# Minibinder variants against RNA polymerase subunit omega

The target was DNA-directed RNA polymerase subunit omega from a Chthoniobacterales bacterium.

Target sequence: MNPMLLEKARETVGNDKILVNLVSRRVRQLNATSRPLVEVEPGMGFIDIALKEIGEGKLSARGRAADSAAAA

Starting binder: SLEAFREVLREMERWGPDSDLGRAALNYLRNGFNRGRSAEVLRRHVDFLIRLLEAGPRPEPEVLRFLREMRRALQ

The two are predicted to dock like this:
């Protein structure tokens, strides 16, 4: 069970300001109809989804958002 | 206290956020409370959400007010 989406995401990024920017950018993408890269459970909102994606490395594993973050 | 936090959480739910970030924040905190997270853990969640809403795609002053009340309740 991954009950601490925020904590896992914090461990992955290592900096709260960077984490906030990643989550904000990802929520914007999800608002613009991008598909979630993780399994979405009932009751999850965009913040939950973004944190799960970051903590599971899906943005890096997917290569699009992670490539943009690394290049940009 | 957790009781004070729960009361603010119920007030926010009654108010009814109508934005994706506001609803997501409410759901995130309810899940943490329902899972029995400690006041310390919930406070860290609230602090993160305050920073997120301040940097988010649009201003959410009502959501920020609720979050700040929650943070004070968890002091």
């Amino acid at each position: 069970m991954n009950p601490m989406l925020l904590e896992k995401a914090r461990e992955t990024v290592g900096n709260d300001k960077i984490l906030v920017n990643l989550v904000s950018r990802r929520v914007r993408q999800l608002n613009a109809t991008s598909r979630p890269l993780v399994e979405v459970e009932p009751g999850m909102g965009f913040i939950d989804i973004a944190l799960k994606e970051i903590g599971e490395g899906k943005l890096s594993a997917r290569g699009r958002a992670a490539d943009s973050a690394a290049a940009a | 206290s957790l009781e004070a936090f729960r009361e603010v959480l119920r007030e926010m739910e009654r108010w009814g956020p109508d934005s994706d970030l506001g609803r997501a924040a409410l759901n995130y905190l309810r899940n943490g409370f329902n899972r029995g997270r400690s006041a310390e853990v919930l406070r860290r969640h609230v602090d993160f959400l305050i920073r997120l809403l301040e940097a988010g795609p649009r201003p959410e002053p009502e959501v920020l007010r609720f979050l700040r009340e929650m943070r004070r309740a968890l002091q």

All structures and binding effects here were computed, and only experiments could confirm them.

## Variant 1

The first variant combined p.Ala24Asn and p.Ala25Trp, and the prediction was reduced binding. In binder helix 2, Ala24 had rested against target Ile47, with Ala25 just grazing it. The variant could not be placed reliably, perhaps because the larger side chains lacked room. The starting design remained the parent.

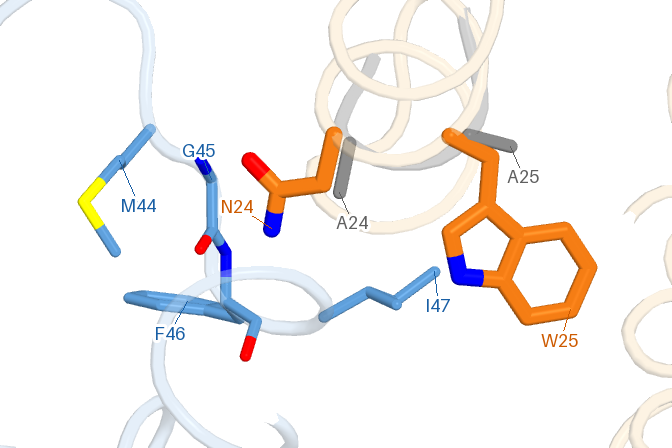
p.Ala24Asn and p.Ala25Trp overlaid on the parent's pose near target Phe46 and Ile47, with old side chains gray, new ones orange and target residues blue. In every panel, a dashed line is a polar contact in that particular model; the discussion ignores those that don't recur across predictions.

## Variant 2

With p.Arg37Phe and p.Val41Glu, we expected stronger binding than the parent's. Loop residue 37 still met target Pro3, now with an aromatic ring, a natural partner for proline. Glu41 also reached Pro3, whereas valine had made no lasting contact, and binder Arg44 no longer sat near the like-charged target Arg10. Any of these could have helped. This became the parent.

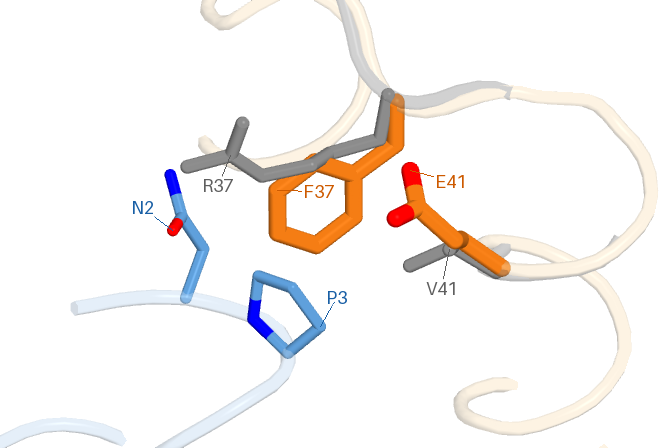
p.Arg37Phe and p.Val41Glu near target Asn2 and Pro3, with the old binder overlaid on the new pose.

## Variant 3

Together, p.Ala24Arg and p.Ala25Arg left a weaker predicted binder. Arg24 traded target Ile47 for Phe46 and a hydrogen bond to target Asn31, while Arg25 only brushed Ile47. Binder Asp20 and Leu21 lost packing contacts, and Arg44 again approached target Arg10, which probably outweighed the new bond. The parent stayed.

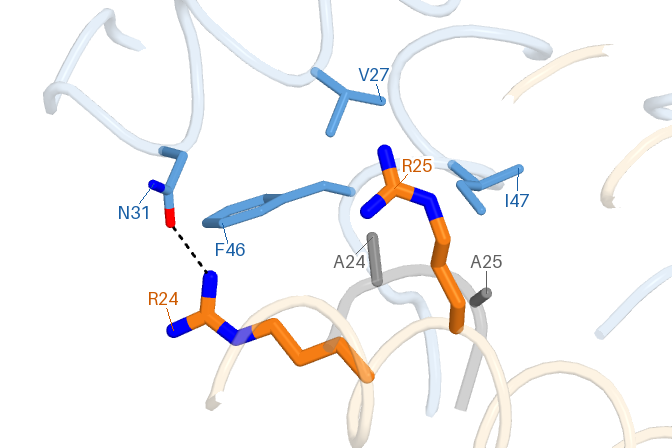
p.Ala24Arg and p.Ala25Arg beside target Asn31, Phe46 and Ile47.

## Variant 4

Next came p.Asp20Ser with p.Gly56Asn, predicted to make essentially no difference. Ser20 lay against target Asn31 as aspartate had, suggesting that the charge was dispensable. Loop residue Asn56, like glycine, only skimmed target Ser24. The parent was retained.

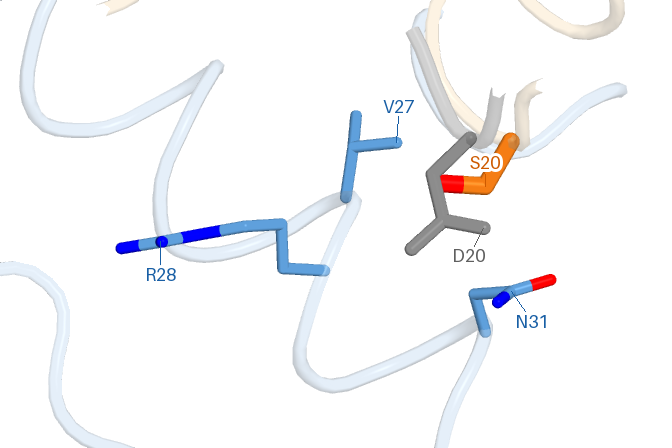
p.Asp20Ser near target Val27, Arg28 and Asn31.

## Variant 5

For p.Asp20Glu, p.Tyr28Asp, p.Phe37Lys and p.His45Tyr together, binding was expected to weaken. Binder Tyr28 had covered target Ile47, Asp48 and Leu51; aspartate hardly reached that surface and brought a like charge toward Asp48. Glu20 let go of target Asn31, Lys37 lost target Pro3, and Tyr45 swapped target Leu6 for Met1. Lost ring packing was a plausible cause, and the changes were dropped.

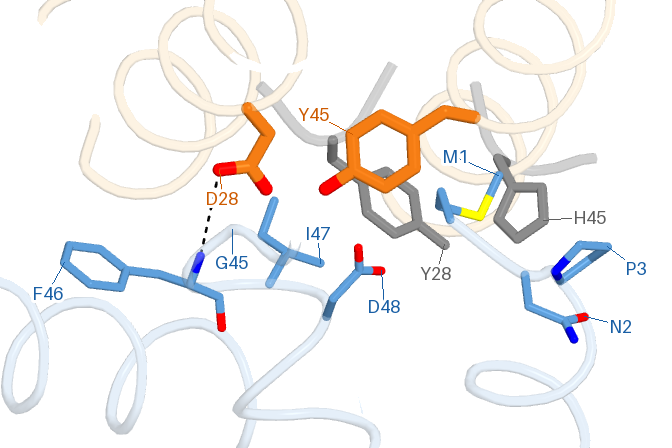
p.Tyr28Asp and p.His45Tyr with target Met1, Pro3, Ile47 and Asp48.

## Variant 6

Combining p.Ala25Leu, p.Phe48His, p.Leu52Ile and p.Pro57Arg made a much weaker predicted binder, which was discarded. No dependable pose emerged. In helix 3 of the parent, Phe48 had contacted target Leu6, Leu19, Val20 and Val23, and Leu52 had met Val20, Val23, Ser24 and Ile47. Disturbing this hydrophobic core seemed likelier to matter than changing the lightly engaged Ala25 and Pro57.

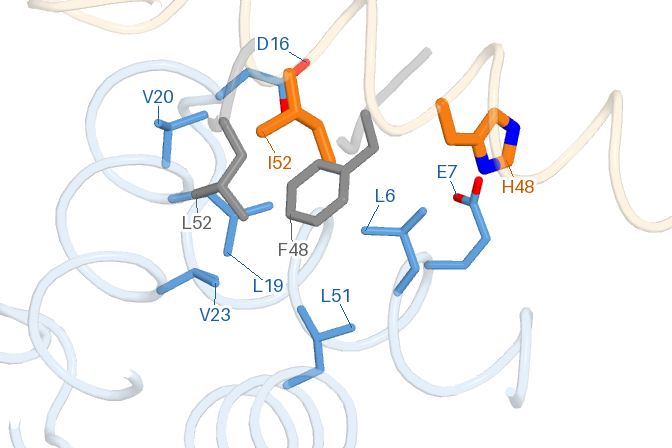
p.Phe48His and p.Leu52Ile near target Leu6, Leu19, Val20 and Val23.

## Variant 7

We looked at p.Leu21Ile with p.Asn31His, and the prediction was reduced binding. Binder Leu21 had leaned on target Ser24 and Val27, and binder Asn31 had hydrogen-bonded to the backbone of target Gly43. Neither replacement held a contact, suggesting that exact shape mattered at one or both sites. The parent stood.

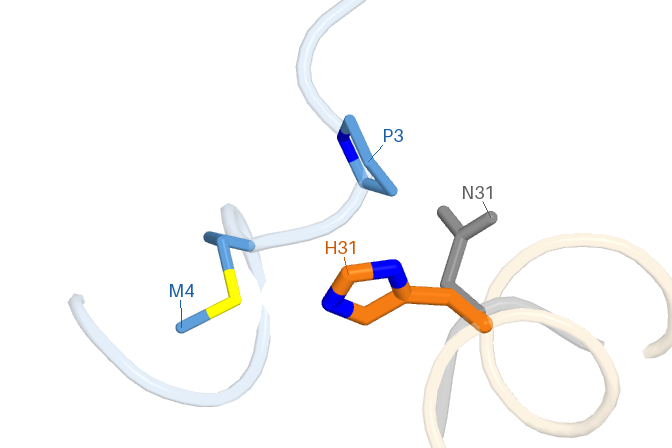
p.Asn31His with target Pro3 and Met4, the old binder overlaid on the new pose.

## Variant 8

For p.Glu41Lys with p.Phe48His, we expected far weaker binding than the parent's. The variant had no trustworthy pose and was set aside. Both His48 variants had now fared badly, consistent with a smaller, polar ring suiting the target's leucines and valines poorly. Reversing the charge at binder position 41, beside target Pro3, may also have contributed.

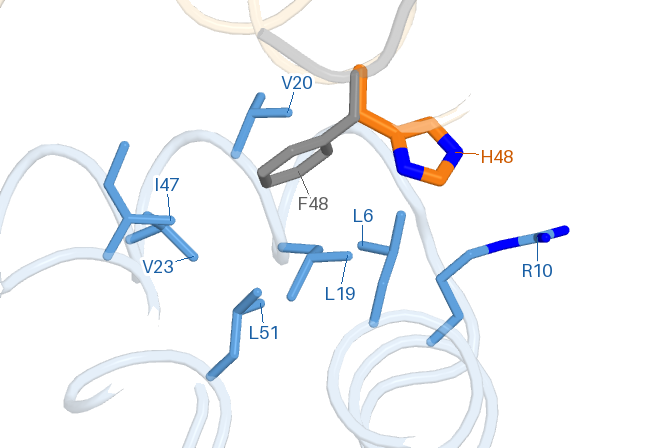
p.Phe48His overlaid on the parent's pose among target Leu6, Leu19, Val20 and Val23.

## Variant 9

The pair p.Arg51Tyr and p.Leu52Tyr left a far weaker predicted binder, with no convincing placement. Tyrosine could not reproduce the salt bridge from binder Arg51 to target Asp16, and it probably fitted poorly where Leu52 had nestled against target Val20 and Val23. Neither change was kept.

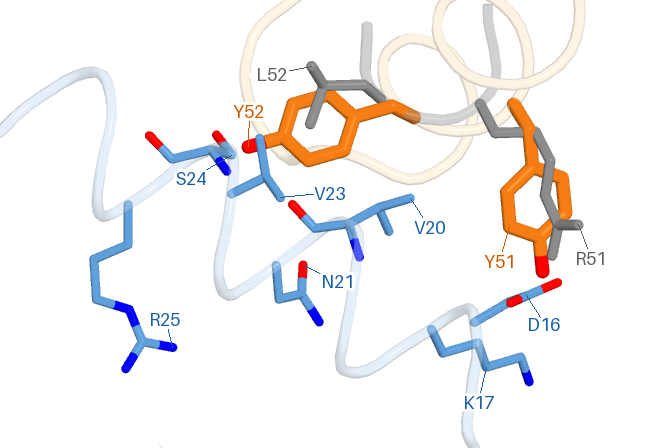
p.Arg51Tyr and p.Leu52Tyr overlaid on the parent's pose near target Asp16, Val20 and Val23.

## Variant 10

Next were p.Asp20Glu and p.Ala24Ile, predicted to reduce binding. Glu20 lost target Asn31. Ile24 still touched target Ile47, but the binder shifted: Leu21 left target Ser24 and Val27, and Tyr28 left target Leu51. Even hydrophobic bulk may have been unwelcome at position 24. The parent was unchanged.

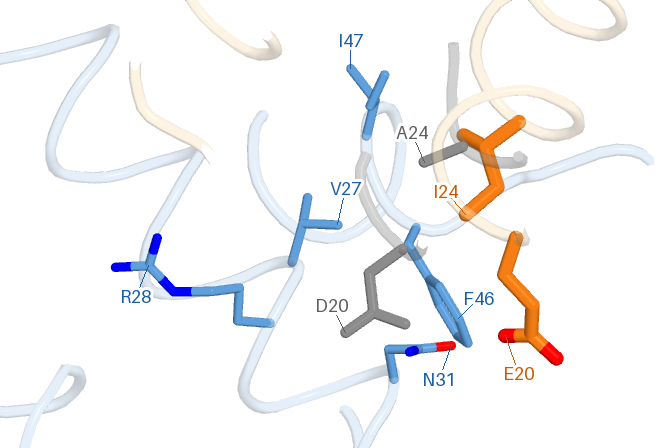
p.Asp20Glu and p.Ala24Ile near target Val27, Asn31 and Ile47.

## Variant 11

With p.Asp20Tyr, p.Tyr28Lys, p.His45Glu and p.Leu52Met, expected binding fell far below the parent's. All four original residues had touched the target, with Tyr28 and Leu52 sharing its Ile47. Losing their fit could explain the decline, but without a credible pose no single change could be blamed. None was carried forward.

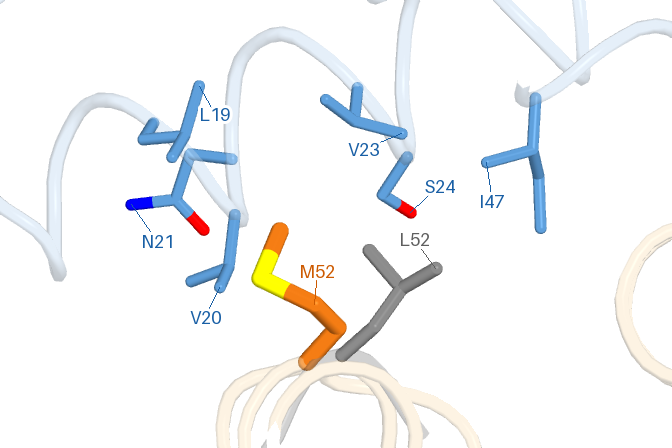
p.Leu52Met overlaid on the parent's pose near target Val20, Val23 and Ile47.

## Variant 12

The set p.Asn31Glu, p.Phe37Arg, p.Arg51Ala and p.Arg58Glu gave a much weaker predicted binder that could not be positioned reliably. It removed the side chains that bonded to target Gly43, covered Pro3 and paired with Asp16, probably a cumulative loss. Binder Arg58 had held no persistent contact. The parent stayed.

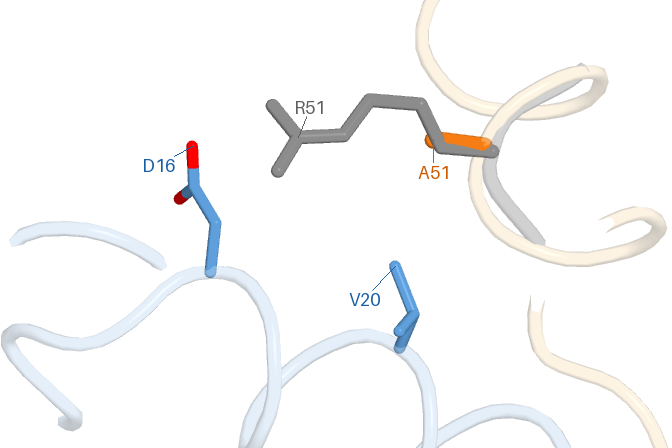
p.Arg51Ala overlaid on the parent's pose near target Asp16 and Val20.

## Variant 13

We then examined p.His45Arg with p.Glu62Arg, and the prediction was enhanced binding. His45 had rested on target Leu6, whereas arginine lightly touched target Met1 and Asp48. Position 62, in helix 4, stayed clear of the target, and binder Arg35 gained contact with Met1. Positive charge near Asp48 may have helped, though these contacts were thin evidence. This became the parent.

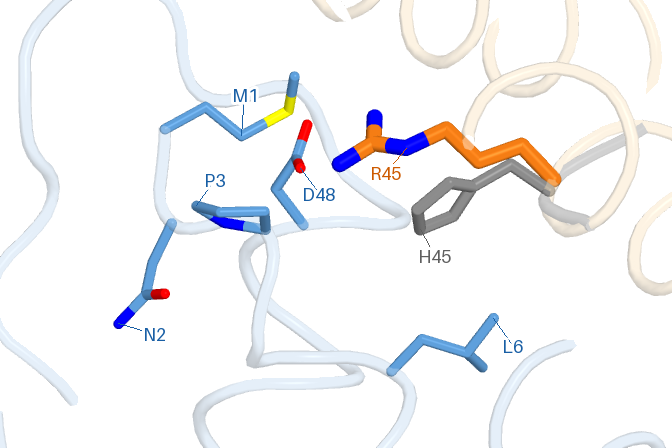
p.His45Arg near target Met1, Leu6 and Asp48.

## Variant 14

For p.Arg35Ser with p.Glu40Ser, we expected binding to be stronger than the parent's. Ser35 gave up arginine's contact with target Met1, position 40 had no stable contact before or after, and binder Arg44 lost a salt bridge to target Glu7. The contacts did not explain the gain. Both serines were carried forward.

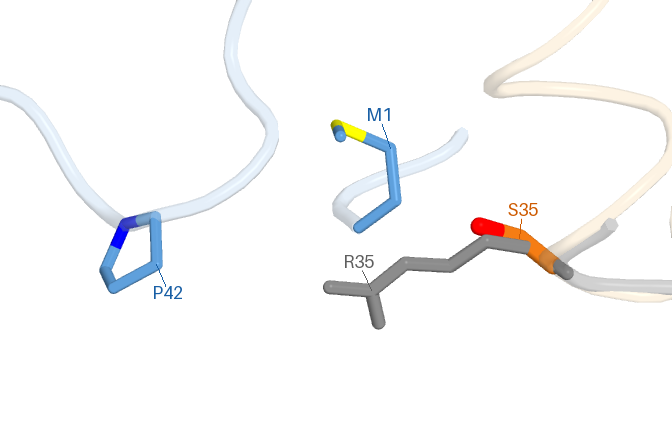
p.Arg35Ser near target Met1 and Pro42.

## Variant 15

Together, p.Ala24Glu, p.Asn31Lys, p.Leu49Asp and p.Arg51Lys left a far weaker predicted binder with no reliable pose. Two acidic groups replaced nonpolar side chains beside target Ile47, where burying charge would be costly. Binder Asn31 had hydrogen-bonded to target Gly43 and Asp48, and Lys51 kept arginine's charge but not its geometry for pairing with target Asp16. The parent stood.

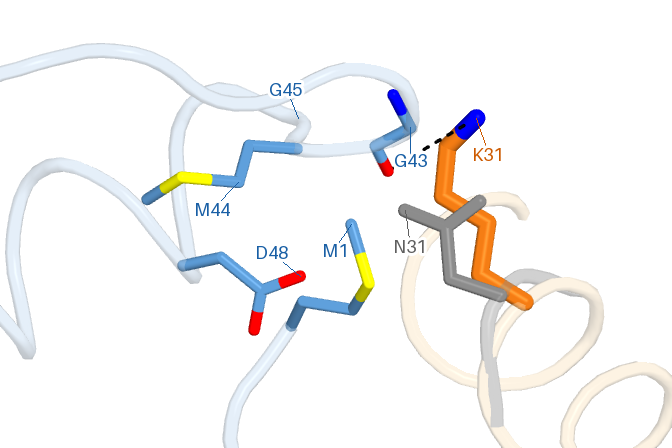
p.Asn31Lys near target Gly43 and Asp48.

## Variant 16

The prediction for p.Ala24Leu with p.Ala25Tyr was sharply reduced binding. The binder adopted a different pose: both positions left target Ile47, Leu24 meeting target Lys17 and Val20, and Tyr25 grazing Val20. As with earlier enlargements here, crowding was a reasonable explanation. The alanines were retained.

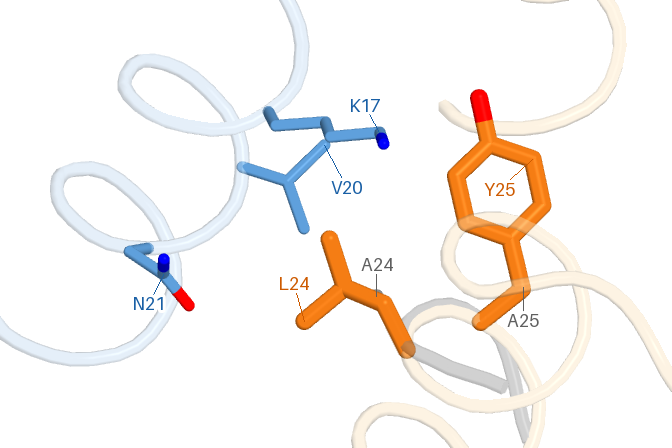
p.Ala24Leu and p.Ala25Tyr near target Lys17 and Val20, with the old binder overlaid on the new pose.

## Variant 17

With p.Tyr28Met and p.Phe37Met, we expected much weaker binding than the parent's. The pose shifted, Met28 exchanged target Ile47, Asp48 and Leu51 for Val20, and Met37 lost target Pro3. Binder Asn31 also lost its bond to target Asp48. Flexible hydrophobic chains apparently could not replace one or both rings, and the variant was dropped.

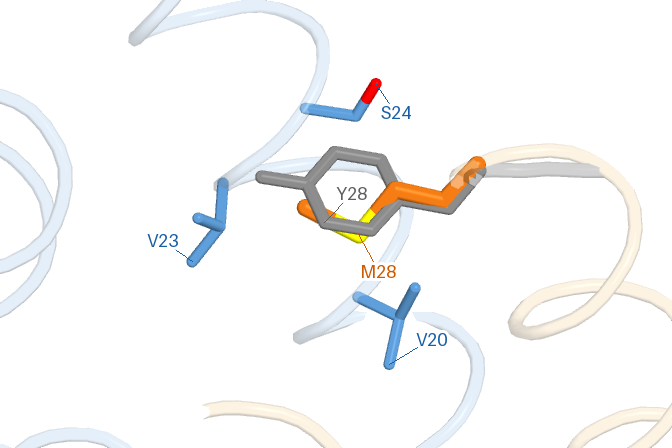
p.Tyr28Met near target Val20, Val23 and Ser24, with the old binder overlaid on the new pose.

## Variant 18

Combining p.Phe33Tyr, p.Arg44Lys, p.Leu49Ala and p.Gly56Glu made a stronger predicted binder. Where glycine had held no contact, Glu56 formed a hydrogen bond to target Ser24 and a salt bridge to target Arg28. Tyr33 stayed off the interface, Lys44 skimmed target Leu6 and Glu7 as arginine had, and Ala49 gave up a marginal contact with target Ile47. Glu56 was the likeliest contributor, although it was never tested alone and neighbouring contacts also rearranged. All four changes were kept.

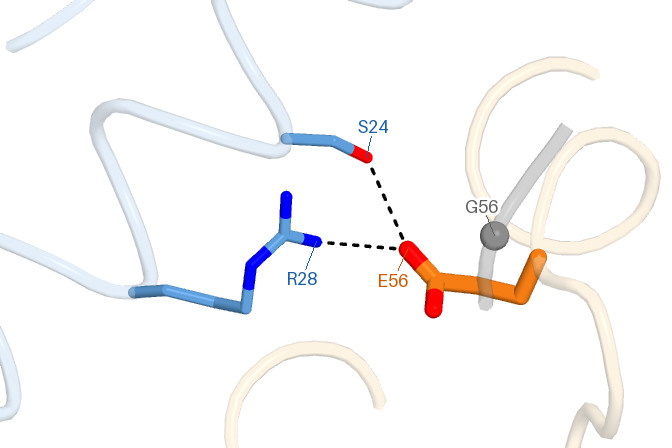
p.Gly56Glu with target Ser24 and Arg28.

## What the predictions favored

The best design was variant 18, which also carried the changes from variants 2, 13 and 14. It had a confidently modelled interface and was predicted to bind far better than the start.

Final binder: SLEAFREVLREMERWGPDSDLGRAALNYLRNGYNSGFSASELRKRVDFAIRLLEAEPRPEPRVLRFLREMRRALQ

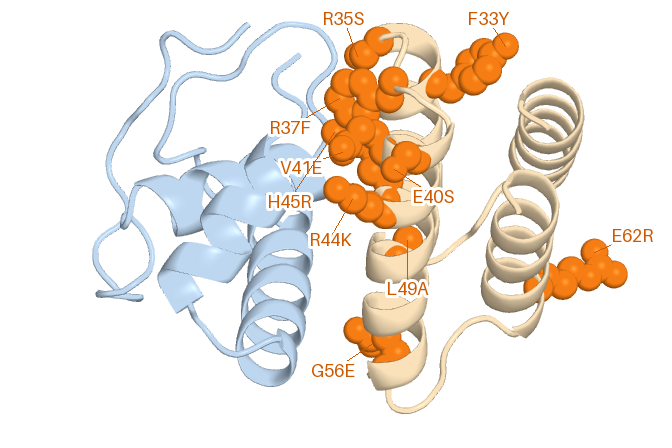
The final complex, with the target pale blue, the binder pale orange and side chains that differ from the start as orange spheres.

Because changes always came in groups, the preferences at each position remained inferences. The predictions favored a hydrophobic centre, with binder Phe48 and Leu52 covering the target patch formed by Leu6, Leu19, Val20, Val23, Ile47 and Leu51. Around it they favored aromatic rings at binder position 28, over target Ile47 and Leu51, and at 37, against target Met1 and Pro3. Small alanines suited binder positions 24 and 25, and leucine suited 21, beside target Val27.

At the rim, the models favored matched polar partners: binder Arg45 with target Asp48, Arg51 with target Asp16 (despite the nearby target Arg10), Glu56 with target Ser24 and Arg28, and binder Asn31 with the backbone of target Gly43. A short polar side chain, aspartate or serine, served at binder position 20 against target Asn31.

The predictions argued against enlarging binder positions 24 and 25, removing the rings at 28 and 37, putting histidine at 48, or replacing Asn31, Arg51 or Leu52, even with similar residues.